The target is the bacterial ribonuclease VapC.

Target sequence: MKNNSLIYLLDTNVCIMYLKGKSLSINHHLDNLEPEKIAVCSVVKAELFYGSMRSNNLQKAIAVQKIFIEQFVSLPFDDECAENYGKIRADLANSGTPISSNDIQIASIALVNNLILVTHNVREFKRVKGLQIEDWEIV

Starting nanobody, numbered sequentially along the chain: EVQLVESGGGVVQPGGSLRLSCVASRITIEESNFAWYRQTPGNQRDWLATIEFDDETSYADSVKGRFTVSRDNAKNTVYLQMNSLRPEDTALYYCRDKILRYWGQGTLVTVSS

In silico complex, binder last:
């Protein structure tokens, strides 16, 4: 990958929890990391923008969301991710332990880019072989 | 560049009230989320309250019903109204822009009999 400084990929809920300010542990982790070490992928952005579009004040919600996510590295769900997605989904189907399509896409981006996925949904993501996970909600 | 300046701290008796102000410069507060935190010696900062760009508010259980966060866009100021103050509310109080990740310098509140 061209950006060797990247370490972490944030899931959607981590972004939401940070923006609300409720989790001191998430705050502490993000405040002590340089933004170039953190990625927010296109799938997470899609989920965040969906939330913004449901706001009573969607113009402000979209503007605020863009300012936040533009501070971090953006990663696409590209063709290499798509191939990895197929492998992950097949493995999970064969094990009888499916996870959502959006979560598989996020996991594939993390694996392709050799990133640690930051999520509280450890139970589901641990089903993905080789995926490194950190839960920043745990003290 | 961006500055958040808290004021309104001071000494107050238990049961009293204070209103803290956080004046922002070089940003427009209506486009951001702001949170109040406090810190006692030897401890991490504790989250107290958040007001979002759309005026949605949330509070820590420890202050719910006693503290109210609000803002005045015309004055570019975020407020924390603190009622029914207790000695355990003694702390250094900070405001923070959650979108741009800026901290204020803090204002001291002392609640003593």
């Amino acid at each position: 990958m061209k950006n060797n400084s990247l370490i972490y990929l944030l899931d959607t809920n981590v972004c939401i929890m940070y923006l609300k300010g409720k989790s001191l542990s998430i705050n502490h982790h993000l405040d002590n990391l340089e933004p170039e070490k953190i990625a927010v992928c296109s799938v997470v952005k899609a989920e965040l923008f969906y939330g913004s579009m449901r706001s009573n004040n969607l113009q402000k919600a979209i503007a605020v969301q863009k300012i936040f996510i533009e501070q971090f590295v953006s990663l696409p769900f590209d063709d290499e991710c798509a191939e990895n997605y197929g492998k992950i989904r097949a493995d999970l189907a064969n094990s009888g332990t499916p996870i959502s399509s959006n979560d598989i896409q996020i996991a594939s981006i993390a694996l392709v880019n050799n990133l640690i996925l930051v999520t509280h949904n450890v139970r589901e993501f641990k089903r993905v072989k080789g995926l490194q996970i950190e839960d920043w909600e745990i003290v | 560049e961006v500055q958040l300046v808290e004021s309104g701290g001071g000494v107050v008796q238990p049961g009293g009230s204070l209103r803290l102000s956080c004046v922002a410069s070089r940003i427009t507060i209506e486009e951001s989320n702001f949170a109040w935190y406090r810190q006692t010696p030897g401890n991490q900062r504790d989250w107290l309250a958040t007001i979002e760009f759309d005026d949605e508010t949330s509070y820590a259980d420890s202050v719910k019903g006693r503290f109210t966060v609000s803002r005045d866009n015309a004055k570019n100021t975020v407020y924390l109204q603190m009622n029914s103050l207790r000695p355990e509310d003694t702390a250094l109080y900070y405001c923070r822009d959650k979108i741009l990740r800026y901290w204020g310098q803090g204002t001291l509140v002392t609640v003593s009999s």

All structures and binding effects described here were computed, and none was measured.

## Variant 1: Lys98Asp

Lys98Asp, in the nanobody's CDR3, gave a lower predicted affinity than the starting design. The lysine had rested against target Tyr18 and hydrogen-bonded to target Asn27, whereas the aspartate variant could not be placed reliably. A short acid was probably a poor substitute for the long aliphatic stem beside that aromatic ring.

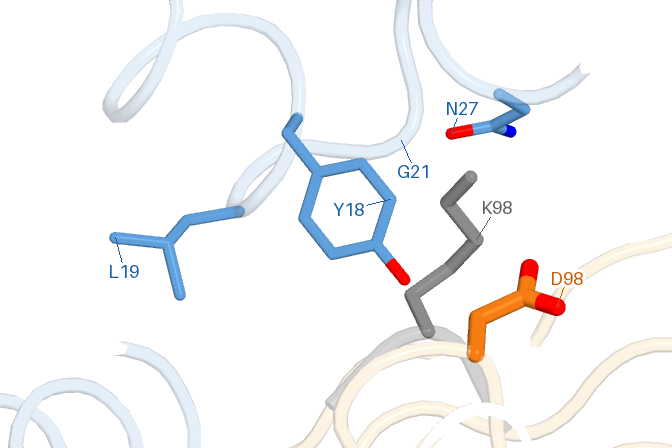
Lys98Asp, with the old side chain in gray, the new one in orange, and target Tyr18, Leu19, Gly21 and Asn27 in blue. These views use one predicted model apiece and draw its polar contacts as dashes; the text follows the consensus of the predictions, so the two can differ.

## Variant 2: Thr50Ser and Arg101Ser

Together, Thr50Ser in CDR2 and Arg101Ser in CDR3 were expected to hurt, so the starting design remained the running best. The threonine had packed against target Lys20, and the arginine had hydrogen-bonded to the backbone of target Leu30. Both side chains were trimmed and no dependable binding mode emerged, but neither mutation could be blamed individually.

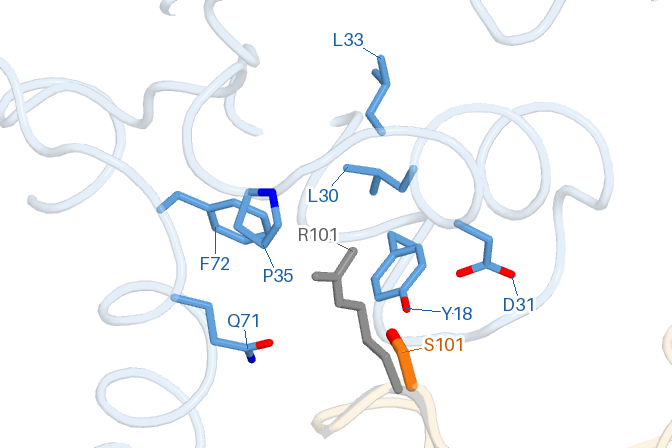
Arg101Ser, overlaid on the earlier design's pose, near target Tyr18, Leu30, Asp31, Gln71 and Phe72.

## Variant 3: Glu31Thr

Predicted affinity was higher with Glu31Thr in CDR1, which became the running best. Both side chains only grazed target Lys60 and Val64, so the local contacts did not explain the gain. Elsewhere, binder Ile99 picked up packing against target Leu19, perhaps through a small shift in how the nanobody sat.

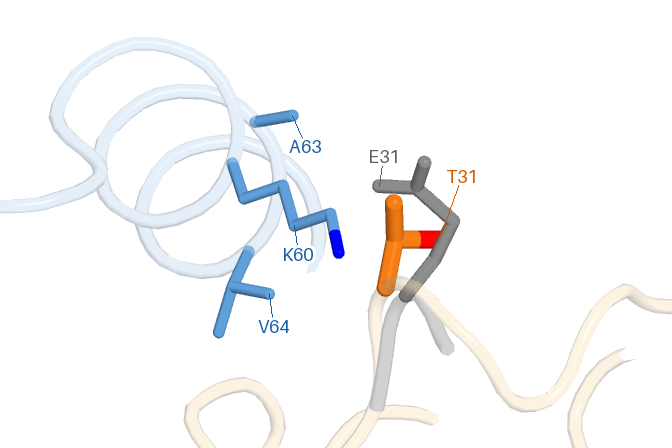
Glu31Thr beside target Lys60, Ala63 and Val64.

## Variant 4: Phe53Glu

The CDR2 mutation Phe53Glu was predicted to be severely damaging and was dropped. The phenyl ring had lain across Lys60, Ala61 and Val64 on a target helix, and without it the complex could not be modelled with confidence. Despite the lysine's charge, this patch appeared to need nonpolar cover that a carboxylate could not give.

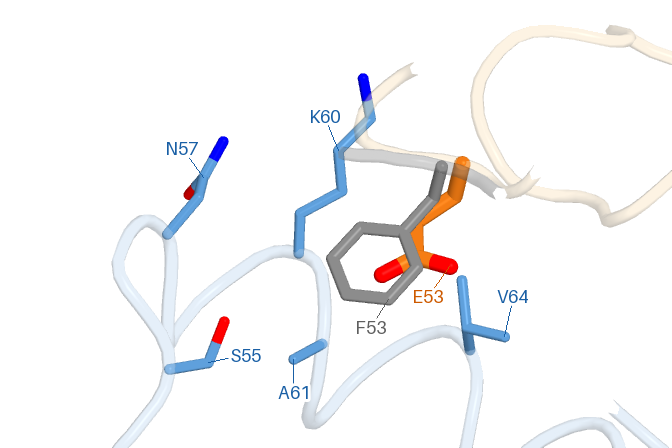
Phe53Glu with target Ser55, Asn57, Lys60, Ala61 and Val64.

## Variant 5: Ile99His

Ile99His in CDR3 gave a much higher predicted affinity and was carried forward. Histidine kept the packing against target Leu19 and Val64 and the backbone hydrogen bond to target Gln71, but here lacked isoleucine's contacts with target Ile67 and Phe68.

The gains lay elsewhere. Binder Tyr37 hydrogen-bonded to the backbone of target Gly21, binder Thr31 settled against target Val64, and binder Glu30 traded packing for a backbone hydrogen bond to target Lys60. The flat imidazole may have allowed the surrounding interface to seat better.

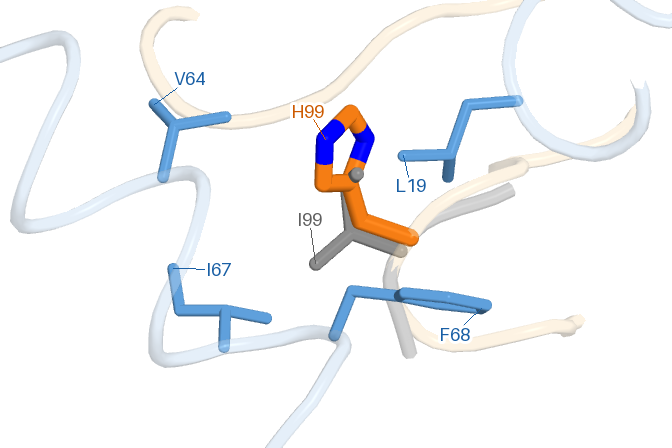
Ile99His among target Leu19, Val64, Ile67 and Phe68.

## Variant 6: Leu100Ile

At the next CDR3 position, Leu100Ile was predicted to be harmful, and the running best stood. Leucine had packed against target Ile67, while isoleucine only brushed that residue and target Gln71. Binder Arg101 also lost its packing with target Leu30. Moving the branch closer to the backbone probably cost some reach toward the helix.

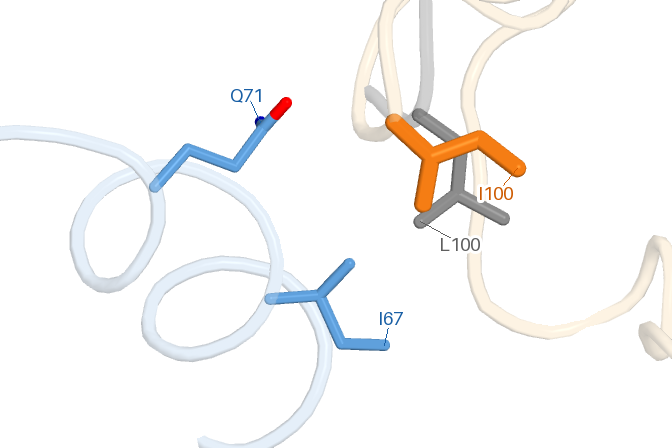
Leu100Ile opposite target Ile67 and Gln71.

## Variant 7: Thr50Glu

With Thr50Glu in CDR2, predicted affinity was far lower, so threonine stayed. In the running best it both packed against target Lys20 and hydrogen-bonded to that residue's backbone. The glutamate variant had no convincing pose. A nearby lysine can make an acid look attractive, but this spot against the main chain probably suited a compact, neutral side chain.

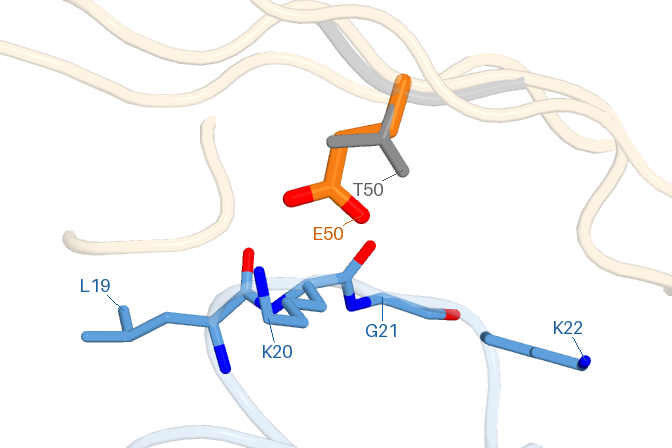
Thr50Glu, superposed on the earlier design's pose, with target Leu19, Lys20, Gly21 and Lys22.

## Variant 8: Glu52Trp

Glu52Trp, also in CDR2, was expected to hurt badly and was not kept. It removed a salt bridge with target Lys20 and left the nanobody's placement uncertain. The lost charge pairing, the bulk of the indole, or both could have been responsible.

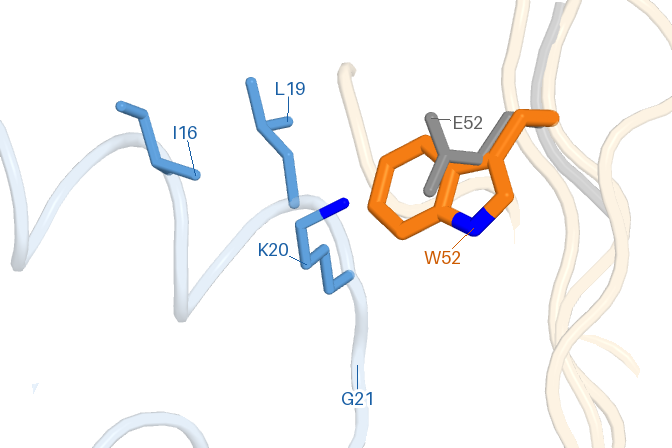
Glu52Trp, laid over the earlier design's pose, near target Ile16, Leu19, Lys20 and Gly21.

## Variant 9: Thr31Leu and Leu100Arg

The combination of Thr31Leu in CDR1 and Leu100Arg in CDR3 was predicted to be advantageous, and both entered the running best. Where threonine had packed only against target Val64, leucine also reached target Ile67. Arginine preserved its predecessor's contact with that same isoleucine, presumably through its aliphatic stem. Binder Glu30 exchanged its backbone hydrogen bond to target Lys60 for packing again. Broader nonpolar coverage of the helix was a plausible explanation, though neither mutation was tested alone.

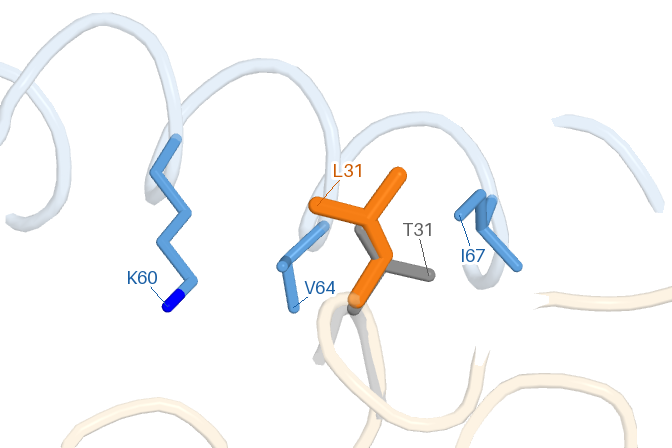
Thr31Leu alongside target Lys60, Val64 and Ile67.

## Variant 10: Glu30Ser and Phe34Val

Two CDR1 mutations, Glu30Ser and Phe34Val, left predicted affinity about the same and were not adopted. Serine replaced glutamate's packing and salt bridge with a backbone hydrogen bond to the same partner, target Lys60. That lysine also gained a hydrogen bond with the backbone of binder Phe53, but now lay near the like charge of binder Arg71, so gains and losses may have cancelled. Neither residue at binder position 34 touched the target consistently.

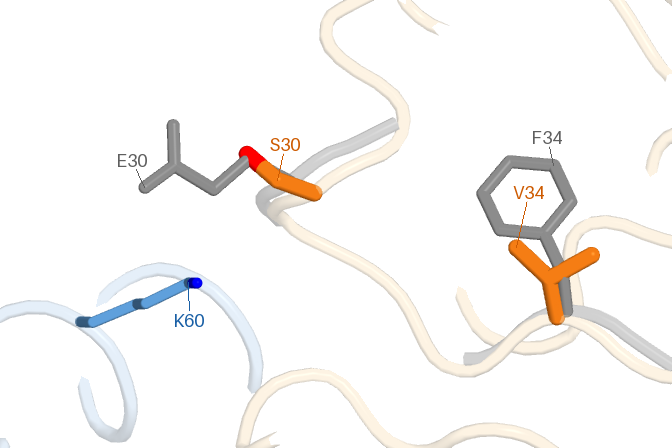
Glu30Ser and Phe34Val, shown with target Lys60.

## Variant 11: Glu30Ser

On its own, Glu30Ser was predicted to be harmless but no improvement, leaving the running best unchanged. Serine made only glancing contact with target Lys60, while the backbone of binder Phe53 again hydrogen-bonded to that lysine. The lost salt bridge seemed to be worth little overall, as is common for ion pairs exposed to water.

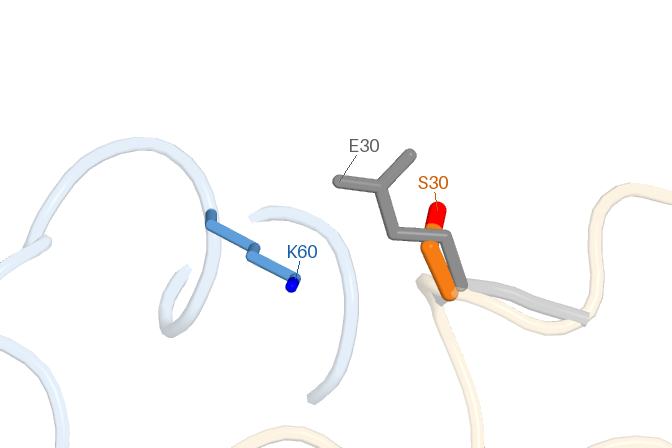
Glu30Ser next to target Lys60.

## Variant 12: Lys98Met

Lys98Met in CDR3 was expected to help and joined the running best. Lysine had packed against target Tyr18, Leu19 and Gly21, with hydrogen bonds to target Asn27 and the Tyr18 backbone. Methionine kept the Tyr18 and Gly21 packing and bonded to Tyr18 through its own backbone, while binder Trp103 gained a hydrogen bond to target Asp31. A similarly long but neutral chain may have retained the useful packing without the cost of partly burying a charge.

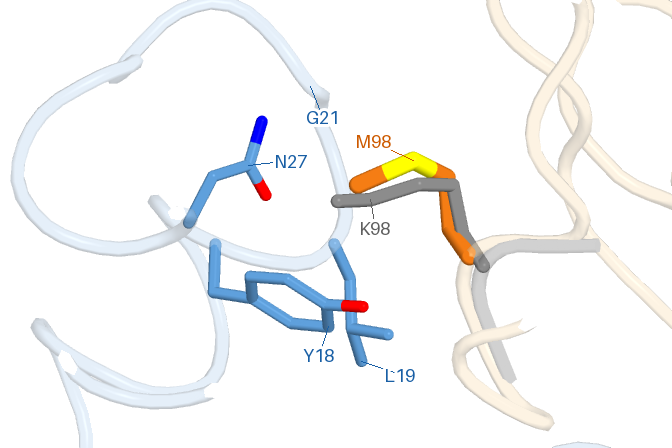
Lys98Met with target Tyr18, Leu19, Gly21 and Asn27.

## Variant 13: Asn33Asp

Predicted affinity was lower after Asn33Asp in CDR1, so asparagine was retained. Its amide had hydrogen-bonded to the backbone of target Leu19, which aspartate hardly touched, probably because a carboxylate cannot donate to a carbonyl. The disturbance spread: binder Glu52 lost its salt bridge with target Lys20, binder Met98 came off target Gly21, and binder Arg96 switched a hydrogen bond from target Tyr18 to Asn27.

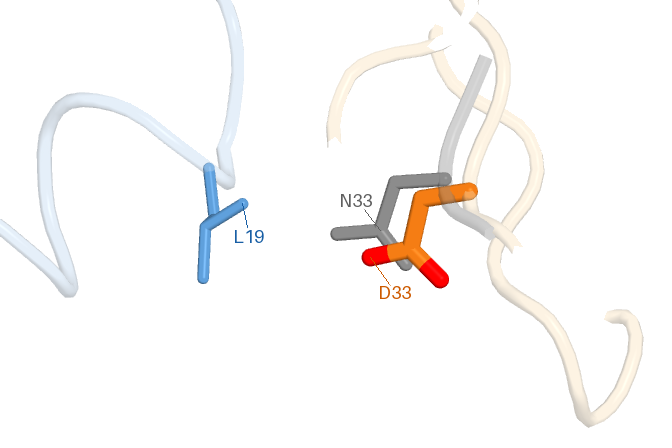
Asn33Asp beside target Leu19.

## Variant 14: Glu30Tyr

Glu30Tyr in CDR1 was predicted to be tolerated, roughly matching the running best without replacing it. Tyrosine still packed against target Lys60 and made a backbone hydrogen bond in place of the salt bridge. The backbone of binder Phe53 bonded to that lysine too. As with serine, the charge appeared dispensable.

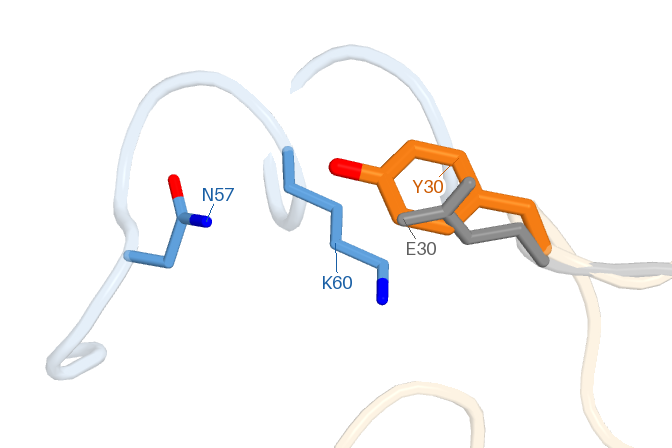
Glu30Tyr near target Asn57 and Lys60.

## Variant 15: Thr50Asp and Met98Leu

Pairing Thr50Asp in CDR2 with Met98Leu in CDR3 was predicted to be damaging, and neither was kept. Aspartate scarcely reached target Lys20, losing threonine's packing and hydrogen bond. Leucine held the backbone hydrogen bond to target Tyr18 and the contact with target Gly21, but no longer packed against the tyrosine. Binder Arg96 gained a hydrogen bond to target Asn27. Both mutated sites lost contacts, so either could have contributed.

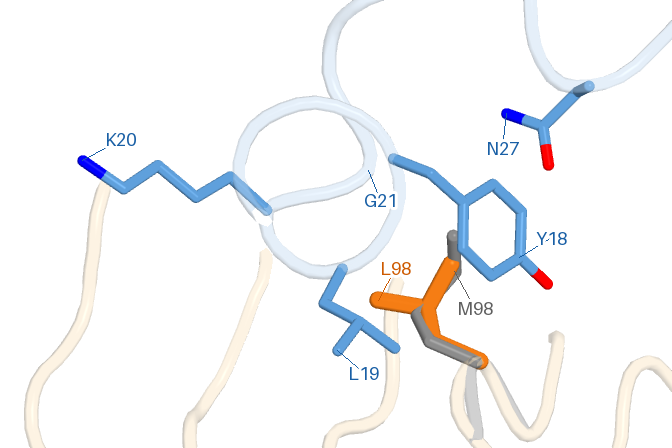
Met98Leu with target Tyr18, Leu19, Lys20, Gly21 and Asn27.

## The final design

The overall best was variant 12, carrying Glu31Leu, Lys98Met, Ile99His and Leu100Arg relative to the start. Its predicted affinity was much higher than the starting nanobody's, and its interface was modelled with confidence.

Final sequence: EVQLVESGGGVVQPGGSLRLSCVASRITIELSNFAWYRQTPGNQRDWLATIEFDDETSYADSVKGRFTVSRDNAKNTVYLQMNSLRPEDTALYYCRDMHRRYWGQGTLVTVSS

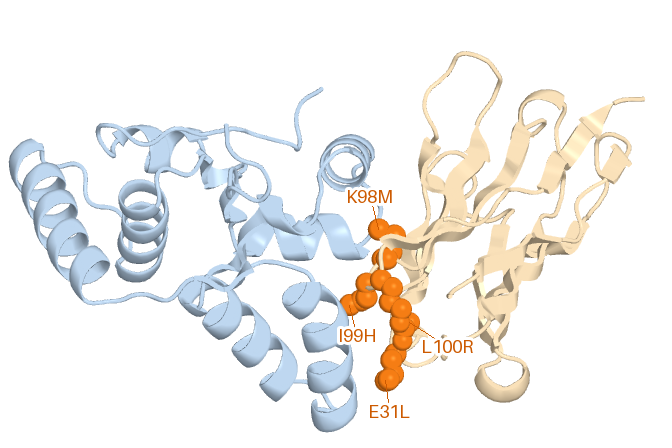
The final complex, with the target in pale blue, the binder in pale orange, and side chains that differ from the start as orange spheres.

## What this target wants from a binder

Along target residues 18 to 21, the predictions favored precise polar partners: an amide at binder position 33 for the Leu19 backbone, threonine at 50 for the Lys20 backbone, and glutamate at 52 for that lysine's charge. Beside target Tyr18, they preferred a long, neutral methionine at binder position 98. Binder Tyr37, Trp47, Arg96, Arg101 and Trp103 added further contacts, although none was varied alone.

On the target helix from Lys60 to Gln71, the predictions favored packing from binder Phe53 and His99, with Leu31 and Arg100 supported only as a pair. In the final model the histidine touched target Leu19, Val64 and Phe68, linking the two patches. Binder position 30 accepted glutamate, serine or tyrosine about equally.

The predictions argued against acids at binder positions 33, 50, 53 and 98, tryptophan at 52, and isoleucine at 100. A nearby target lysine was not reason enough to add negative charge where the binder met backbone or nonpolar surface.